The target is a YbhB/YbcL family Raf kinase inhibitor-like protein from Bacteroidota. Its site consists mostly of proline-rich loops, with a tryptophan and a histidine contributed by strands.

Target sequence: MLLSEKPTDFKALLVTSSAFDSGGVIPARFTCDGENINPPLQIQEIPWEAKSLVLMVEDPDAPGKMWLQWLVWNIPITHQIEENSVPGVEGANDFNKSTAYGGPCPPSGMHRYFFKVYALDILPDLVHGASKIQVEEAMQDHIIAYGELMGTYKRTPP

Starting minibinder, 66 residues: QELYKAAWNKAEELVPFMTDEEAEEAIKIMKEILRNTDSGELPGYTTIYMMTDIFQGFLDERKAAR

The two are predicted to dock like this:
Amino acid sequence: MLLSEKPTDFKALLVTSSAFDSGGVIPARFTCDGENINPPLQIQEIPWEAKSLVLMVEDPDAPGKMWLQWLVWNIPITHQIEENSVPGVEGANDFNKSTAYGGPCPPSGMHRYFFKVYALDILPDLVHGASKIQVEEAMQDHIIAYGELMGTYKRTPP
Amino acid sequence: QELYKAAWNKAEELVPFMTDEEAEEAIKIMKEILRNTDSGELPGYTTIYMMTDIFQGFLDERKAAR
Repeated sequence: MLLSEKPTDFKALLVTSSAFDSGGVIPARFTCDGENINPPLQIQEIPWEAKSLVLMVEDPDAPGKMWLQWLVWNIPITHQIEENSVPGVEGANDFNKSTAYGGPCPPSGMHRYFFKVYALDILPDLVHGASKIQVEEAMQDHIIAYGELMGTYKRTPP
Repeated sequence: QELYKAAWNKAEELVPFMTDEEAEEAIKIMKEILRNTDSGELPGYTTIYMMTDIFQGFLDERKAAR
């Protein structure tokens, strides 16, 4: 089962950002049109059993496939992910397999960007640069909570 | 950047000379390439990614204007 499908059996995490409202526009500084740094995130309602967090930032509106902007696991249990930070171990994204946060950069139109947070009851033993598939396989049967924050972004045409 | 501007300008030049069906077929082909190829494995992947989305944008605008 692919984790790209929205999970319904997990406890809910509350994921917010001080930088934009749910469903709101992501400020340009967190996109390819600005500083290209990750936004701050606040995570609430984490089950006490959780051992680590996983963050996936994905664009479902990209052509061809869901576009992976950022993949981070073994994030220590925390209620705050700071802007412009590396909160855990980074995996390969869809920007030429870079491991760094790749901000919203939609070639045309408005795209939605989902900041997906998973709480796990394990610490996955994966090396830096692991693929989304490898991370999803390691997460299988270990996800105990899930939450997401959605923001949008549209570039000004050239 | 420069690649983005070039992709945009080329699509803006080409799409007006394509029928809806021709543009849709081009988009379908490009999406299939993107789906079946890893982003790190194809020179020009970023260009195809950009052109696909930009073609769709121009086509959607044209259809909405009717």

All structures and binding effects here are model predictions, and experiments might show otherwise. Each design makes substitutions in the binder and is compared with the reference, the best design so far, which is initially the starting sequence.

With Lys31Arg + Asp38Met + Ile54Val applied, predicted binding is greatly reduced. In the reference, Lys31 rests on target Pro63 and Gly64, Asp38 forms a salt bridge with target Lys97, and Ile54 meets target Pro107. Methionine cannot keep that bridge, but the variant has no reliable placement and the cause is not isolated.

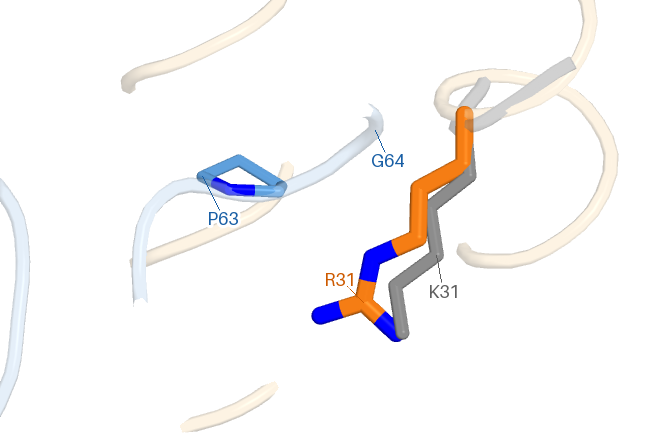
Lys31Arg overlaid on the reference pose near target Pro63 and Gly64, with the old side chain gray, the new one orange and target residues blue. In every panel, a dashed line is a polar contact in that particular model; the discussion ignores those that don't recur across predictions.

Summary for Arg35Lys: a neutral change in predicted binding. Either side chain at this helix 2 position only grazes target Gly64, and the charge is conserved, so little seems at stake. The reference stays.

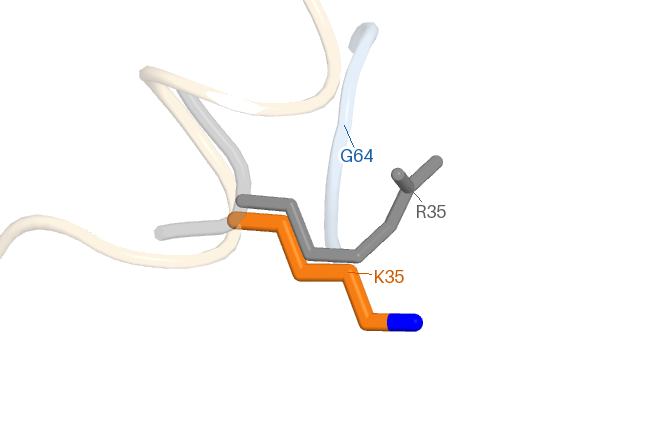
Arg35Lys beside target Gly64.

Variant Arg35Lys + Thr47Val + Arg62Lys is predicted to be affinity-preserving. Binder position 35 still just brushes target Gly64, while positions 47 and 62 in helix 3 make no lasting target contact before or after. None is carried forward.

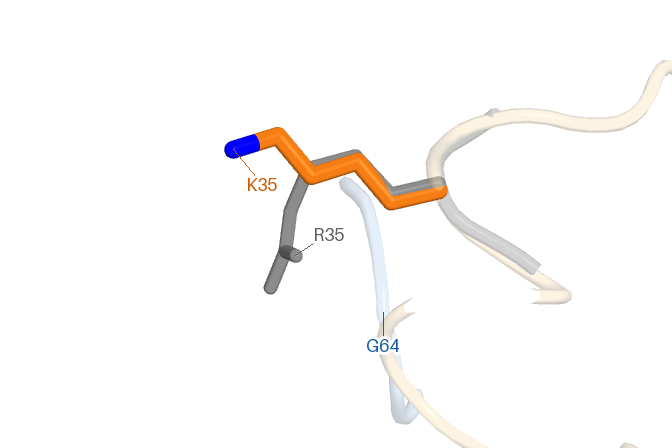
The Arg35Lys substitution with target Gly64.

Next to the reference, Tyr4Gln + Met50Phe + Asp53Tyr is expected to bind far worse. All three original residues touch target Pro107, and Asp53 also hydrogen-bonds to target His111 and the Ser108 backbone. No dependable bound arrangement emerges. Lost hydrogen bonds and crowding by the new rings are both plausible causes.

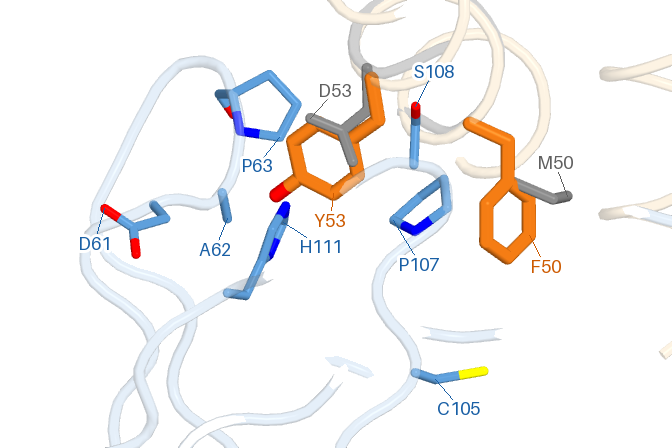
Asp53Tyr and Met50Phe overlaid on the reference pose, with target Pro63, Pro107, Ser108 and His111.

The computed effect of Tyr4Leu is that binding gets much weaker. From helix 1, Tyr4 hydrogen-bonds to the target's Pro107 backbone and lies against Pro107, Arg155 and Pro158. Leucine has neither an aromatic face nor a side-chain donor, which may explain why the binder no longer docks convincingly.

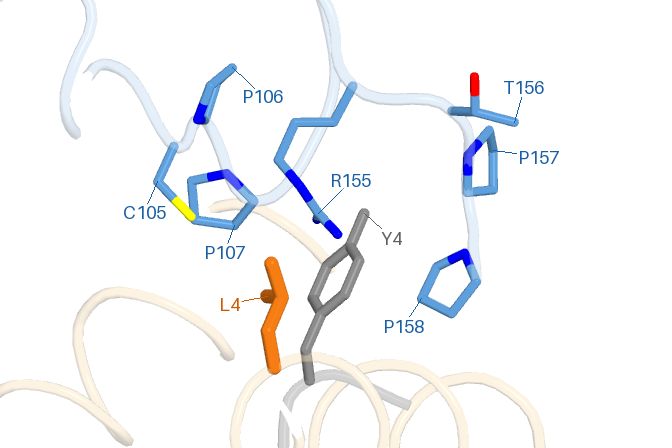
Tyr4Leu among target Pro107, Arg155 and Pro158.

For Thr52Phe, the direction of predicted binding is sharply downward. Thr52 in helix 3 sits against target Pro63, whereas the variant's placement is uncertain. A phenyl ring is probably too large for this close approach to the loop.

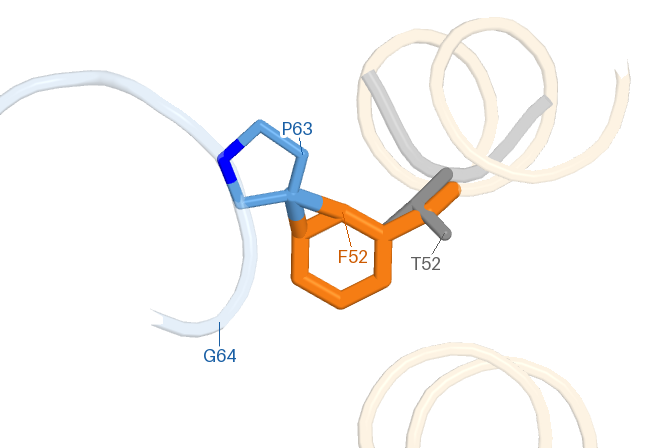
Thr52Phe beside target Pro63 and Gly64.

With Met50Arg applied, modelled binding is reduced. This helix 3 position keeps its contact with target Pro107, and binder Ser39 gains packing against target Asp94. Since the contact survives, the cost may come from setting a charge where methionine offers the proline a nonpolar partner.

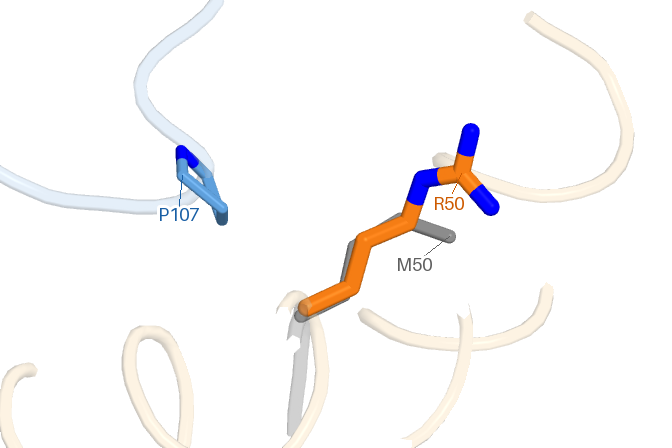
Met50Arg next to target Pro107.

Summary for Lys31Gln: no real change in expected binding. Lysine in helix 2 lies against target Pro63 and Gly64, while glutamine only skims Gly64. That packing therefore seems to contribute little. The reference keeps its lysine.

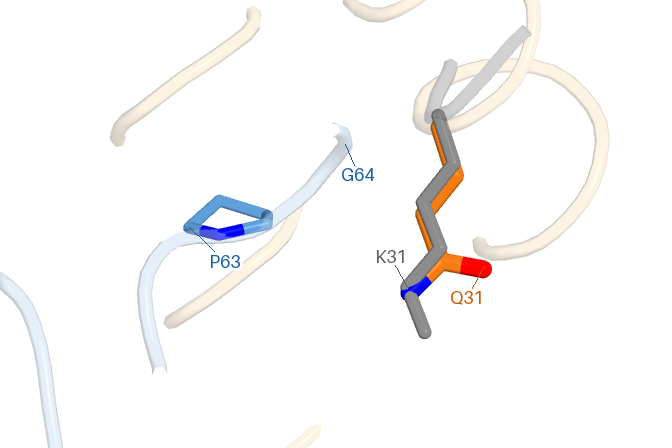
Lys31Gln with target Pro63 and Gly64.

Variant Trp8Leu + Ser39Arg + Tyr49Ile is predicted to be strongly affinity-lowering. In the reference, Trp8 covers target Pro157 and Pro158, loop residue Ser39 hydrogen-bonds to the target's Asp94 backbone, and Tyr49 contacts target Pro63, Trp67 and Pro107. The variant cannot be placed with confidence, perhaps because it loses aromatic surface, adds a bulky arginine, or both.

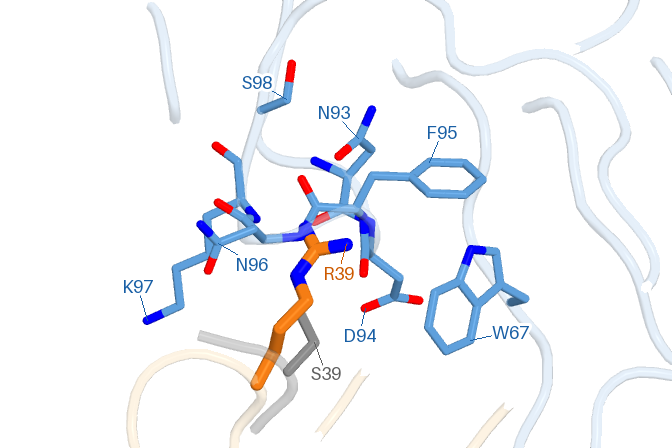
Ser39Arg overlaid on the reference pose near target Asp94, Phe95 and Lys97.

Compared with the reference, Asp38Lys + Ser39Ala + Asp53Glu is modelled to bind far worse, with no trustworthy bound geometry. Lys38 reverses the charge facing target Lys97, Ala39 lacks a hydroxyl to offer target Asp94, and Glu53 lengthens the side chain that meets target Ser108 and His111. Any of these could contribute.

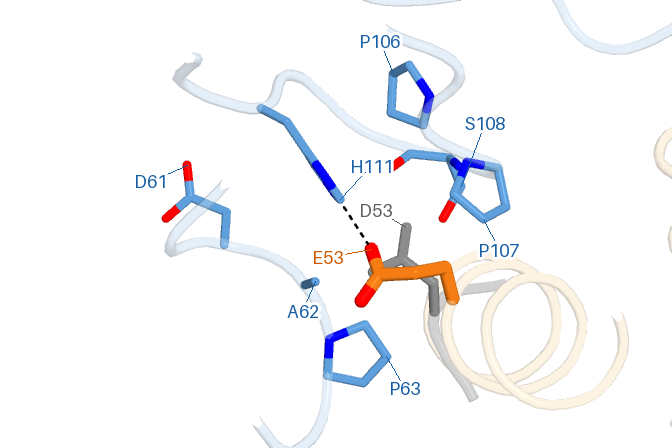
Asp53Glu among target Pro63, Pro107, Ser108 and His111.

The expected effect of Tyr4Trp is that binding gets stronger. Tryptophan keeps the hydrogen bond to the target's Pro107 backbone and the packing with Pro107, Arg155 and Pro158, and it also reaches Pro157, although binder Lys31 loses contact with target Gly64. Unlike leucine, it supplies both a donor and a broad aromatic face, which probably suits these proline rings. This design becomes the reference.

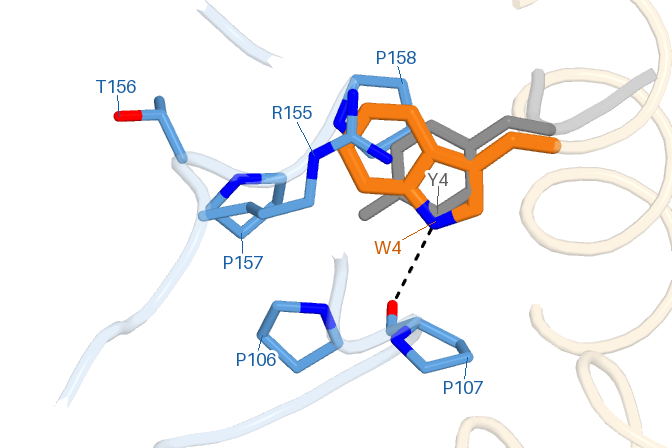
Tyr4Trp with target Pro107, Arg155, Pro157 and Pro158.

For Thr46Tyr, predicted binding moves upward. Threonine in helix 3 makes no persistent target contact, but tyrosine reaches target Trp67 and Phe95, presumably covering aromatic surface beyond the shorter side chain's range. Elsewhere, binder Ser39 gains packing with target Asp94, and binder Ile54 loses it with target Ser108. Tyr46 joins Trp4 in the reference.

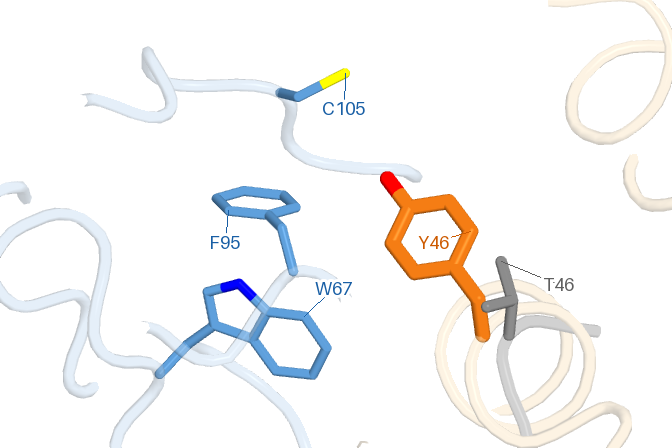
Thr46Tyr beside target Trp67, Phe95 and Cys105.

With Ile54Lys applied, computed binding is severely reduced. Ile54 in helix 3 leans on target Pro107, and with lysine the binder finds no well-defined position. As with Met50Arg, a positive charge seems a poor replacement for nonpolar contact with this proline.

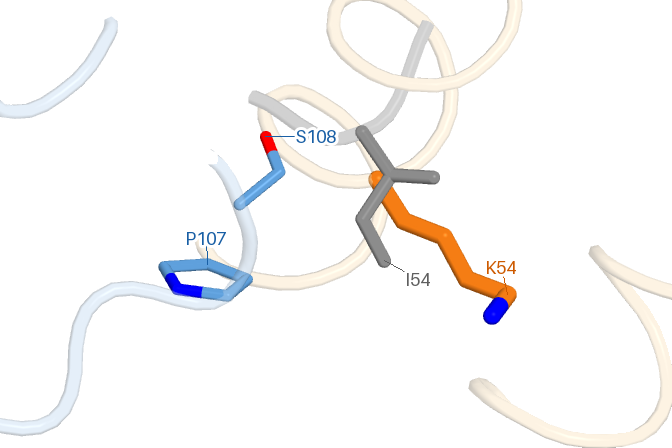
Ile54Lys near target Pro107 and Ser108.

Summary for Leu34Glu + Tyr49Lys + Asp53Asn: a large predicted setback. All three original residues contact target Pro63, with Tyr49 also touching target Ala62, Trp67 and Pro107. The variant's docking is unreliable. New charges against this nonpolar surface are a plausible cause, though the part played by Asn53 cannot be separated.

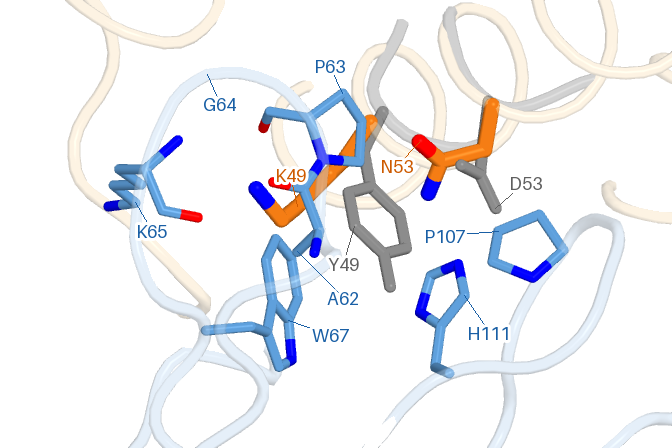
Asp53Asn and Tyr49Lys overlaid on the reference pose, with target Pro63, Trp67, Pro107 and His111.

Variant Phe17Leu + Thr52Ala + Phe55Met is predicted to be affinity-enhancing. Ala52 touches target Pro63 as threonine does, and binder positions 17 in helix 1 and 55 in helix 3 have no consistent target contact either way. The contacts do not explain the gain, and no single substitution can take the credit. All three enter the reference.

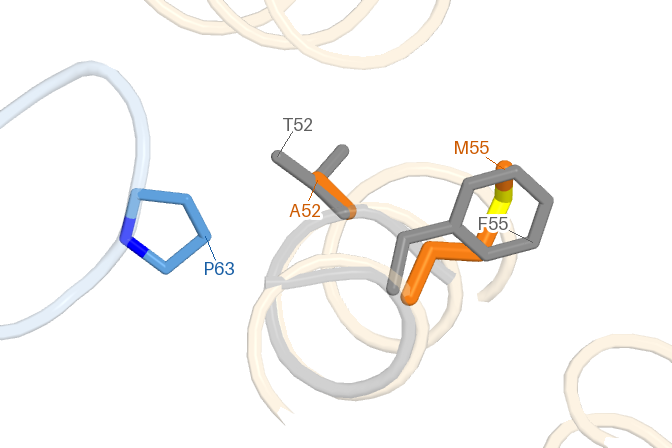
Thr52Ala and Phe55Met with target Pro63.

Next to the reference, Asp53Leu is expected to bind far worse. Leucine still lies against target Pro63 and Pro107 and touches His111, but the hydrogen bonds to His111 and the Ser108 backbone disappear. Contact with target Gly64 also passes from binder Lys31 to Arg35. Packing apparently cannot replace the polar bonds at this helix 3 position.

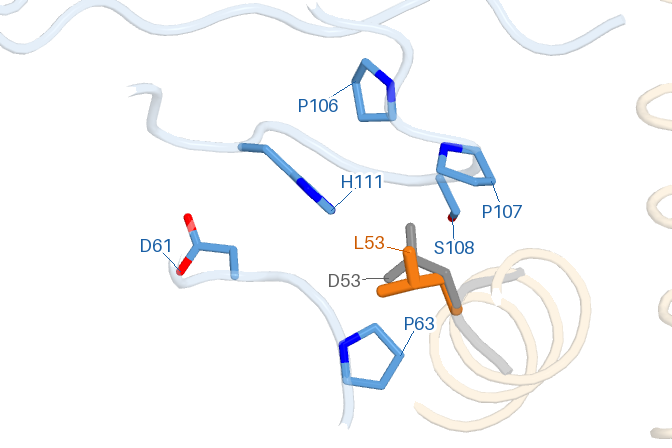
Asp53Leu among target Pro63, Pro107, Ser108 and His111.

The modelled effect of Gly57His is that binding gets neither stronger nor weaker. Glycine in helix 3 hardly reaches target Ser108, whereas histidine rests against it. Binder Asp53 gains hydrogen bonds to that serine, and binder Ser39 bonds to the target's Lys97 backbone. The added contacts bring no evident benefit, and Gly57 stays.

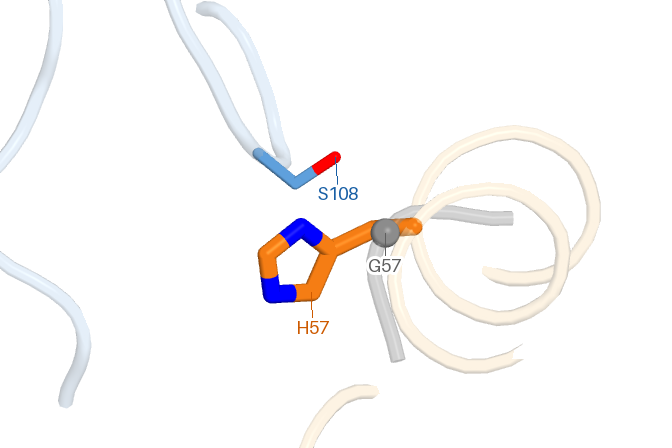
Gly57His beside target Ser108.

For Lys31Thr + Asp38Gly + Met50Arg, predicted binding heads steeply downward, leaving no credible bound arrangement. Thr31 shortens the side chain near target Pro63 and Gly64, Gly38 cannot form the salt bridge to target Lys97, and Arg50 replaces a nonpolar partner of target Pro107. Met50Arg alone costs less in an earlier reference, so the other substitutions may add to the loss.

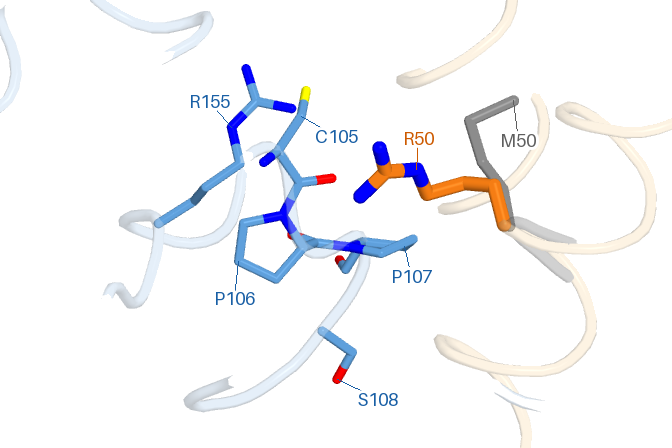
Met50Arg overlaid on the reference pose near target Pro106, Pro107 and Arg155.

The best design overall carries Tyr4Trp + Phe17Leu + Thr46Tyr + Thr52Ala + Phe55Met. It is predicted to bind far better than the start, and its interface is modelled with confidence.

Final sequence: QELWKAAWNKAEELVPLMTDEEAEEAIKIMKEILRNTDSGELPGYYTIYMMADIMQGFLDERKAAR

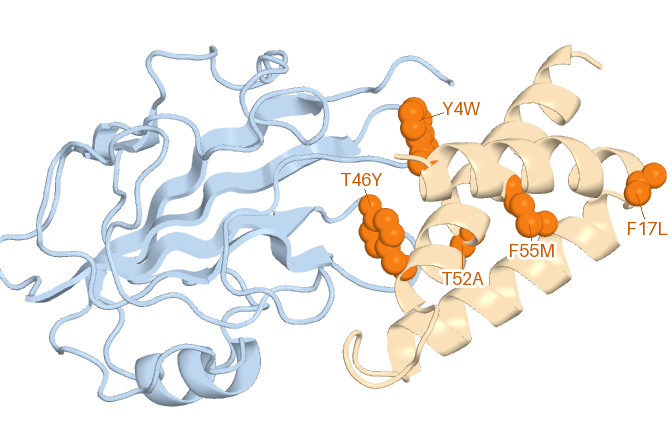
The whole final complex, with the target pale blue, the binder pale orange and side chains that differ from the start as orange spheres.

The predictions favor aromatic side chains against this target's prolines and aromatic residues. Binder position 4 does best with tryptophan, which hydrogen-bonds to the target's Pro107 backbone and reaches Pro157 and Pro158. Position 46 benefits from tyrosine against target Trp67 and Phe95. Position 53 favors aspartate, bonded to target His111 and the Ser108 backbone, with nonpolar Met50 and Ile54 nearby on target Pro107. Position 52 is best kept small beside target Pro63.

Binder Trp8, Leu34 and Tyr49 supply further packing, while Asp38 pairs with target Lys97 and Ser39 meets target Asp94. Keeping them is prudent, although they are only ever changed in combinations. Binder Tyr45, against target Trp67, is untested. Positions 31, 35 and 57 tolerate glutamine, lysine and histidine respectively, without gain. The predictions argue against leucine at 4, positive charge at 50 or 54, a bulky ring at 52, and trading the hydrogen bonds at 53 for nonpolar contact.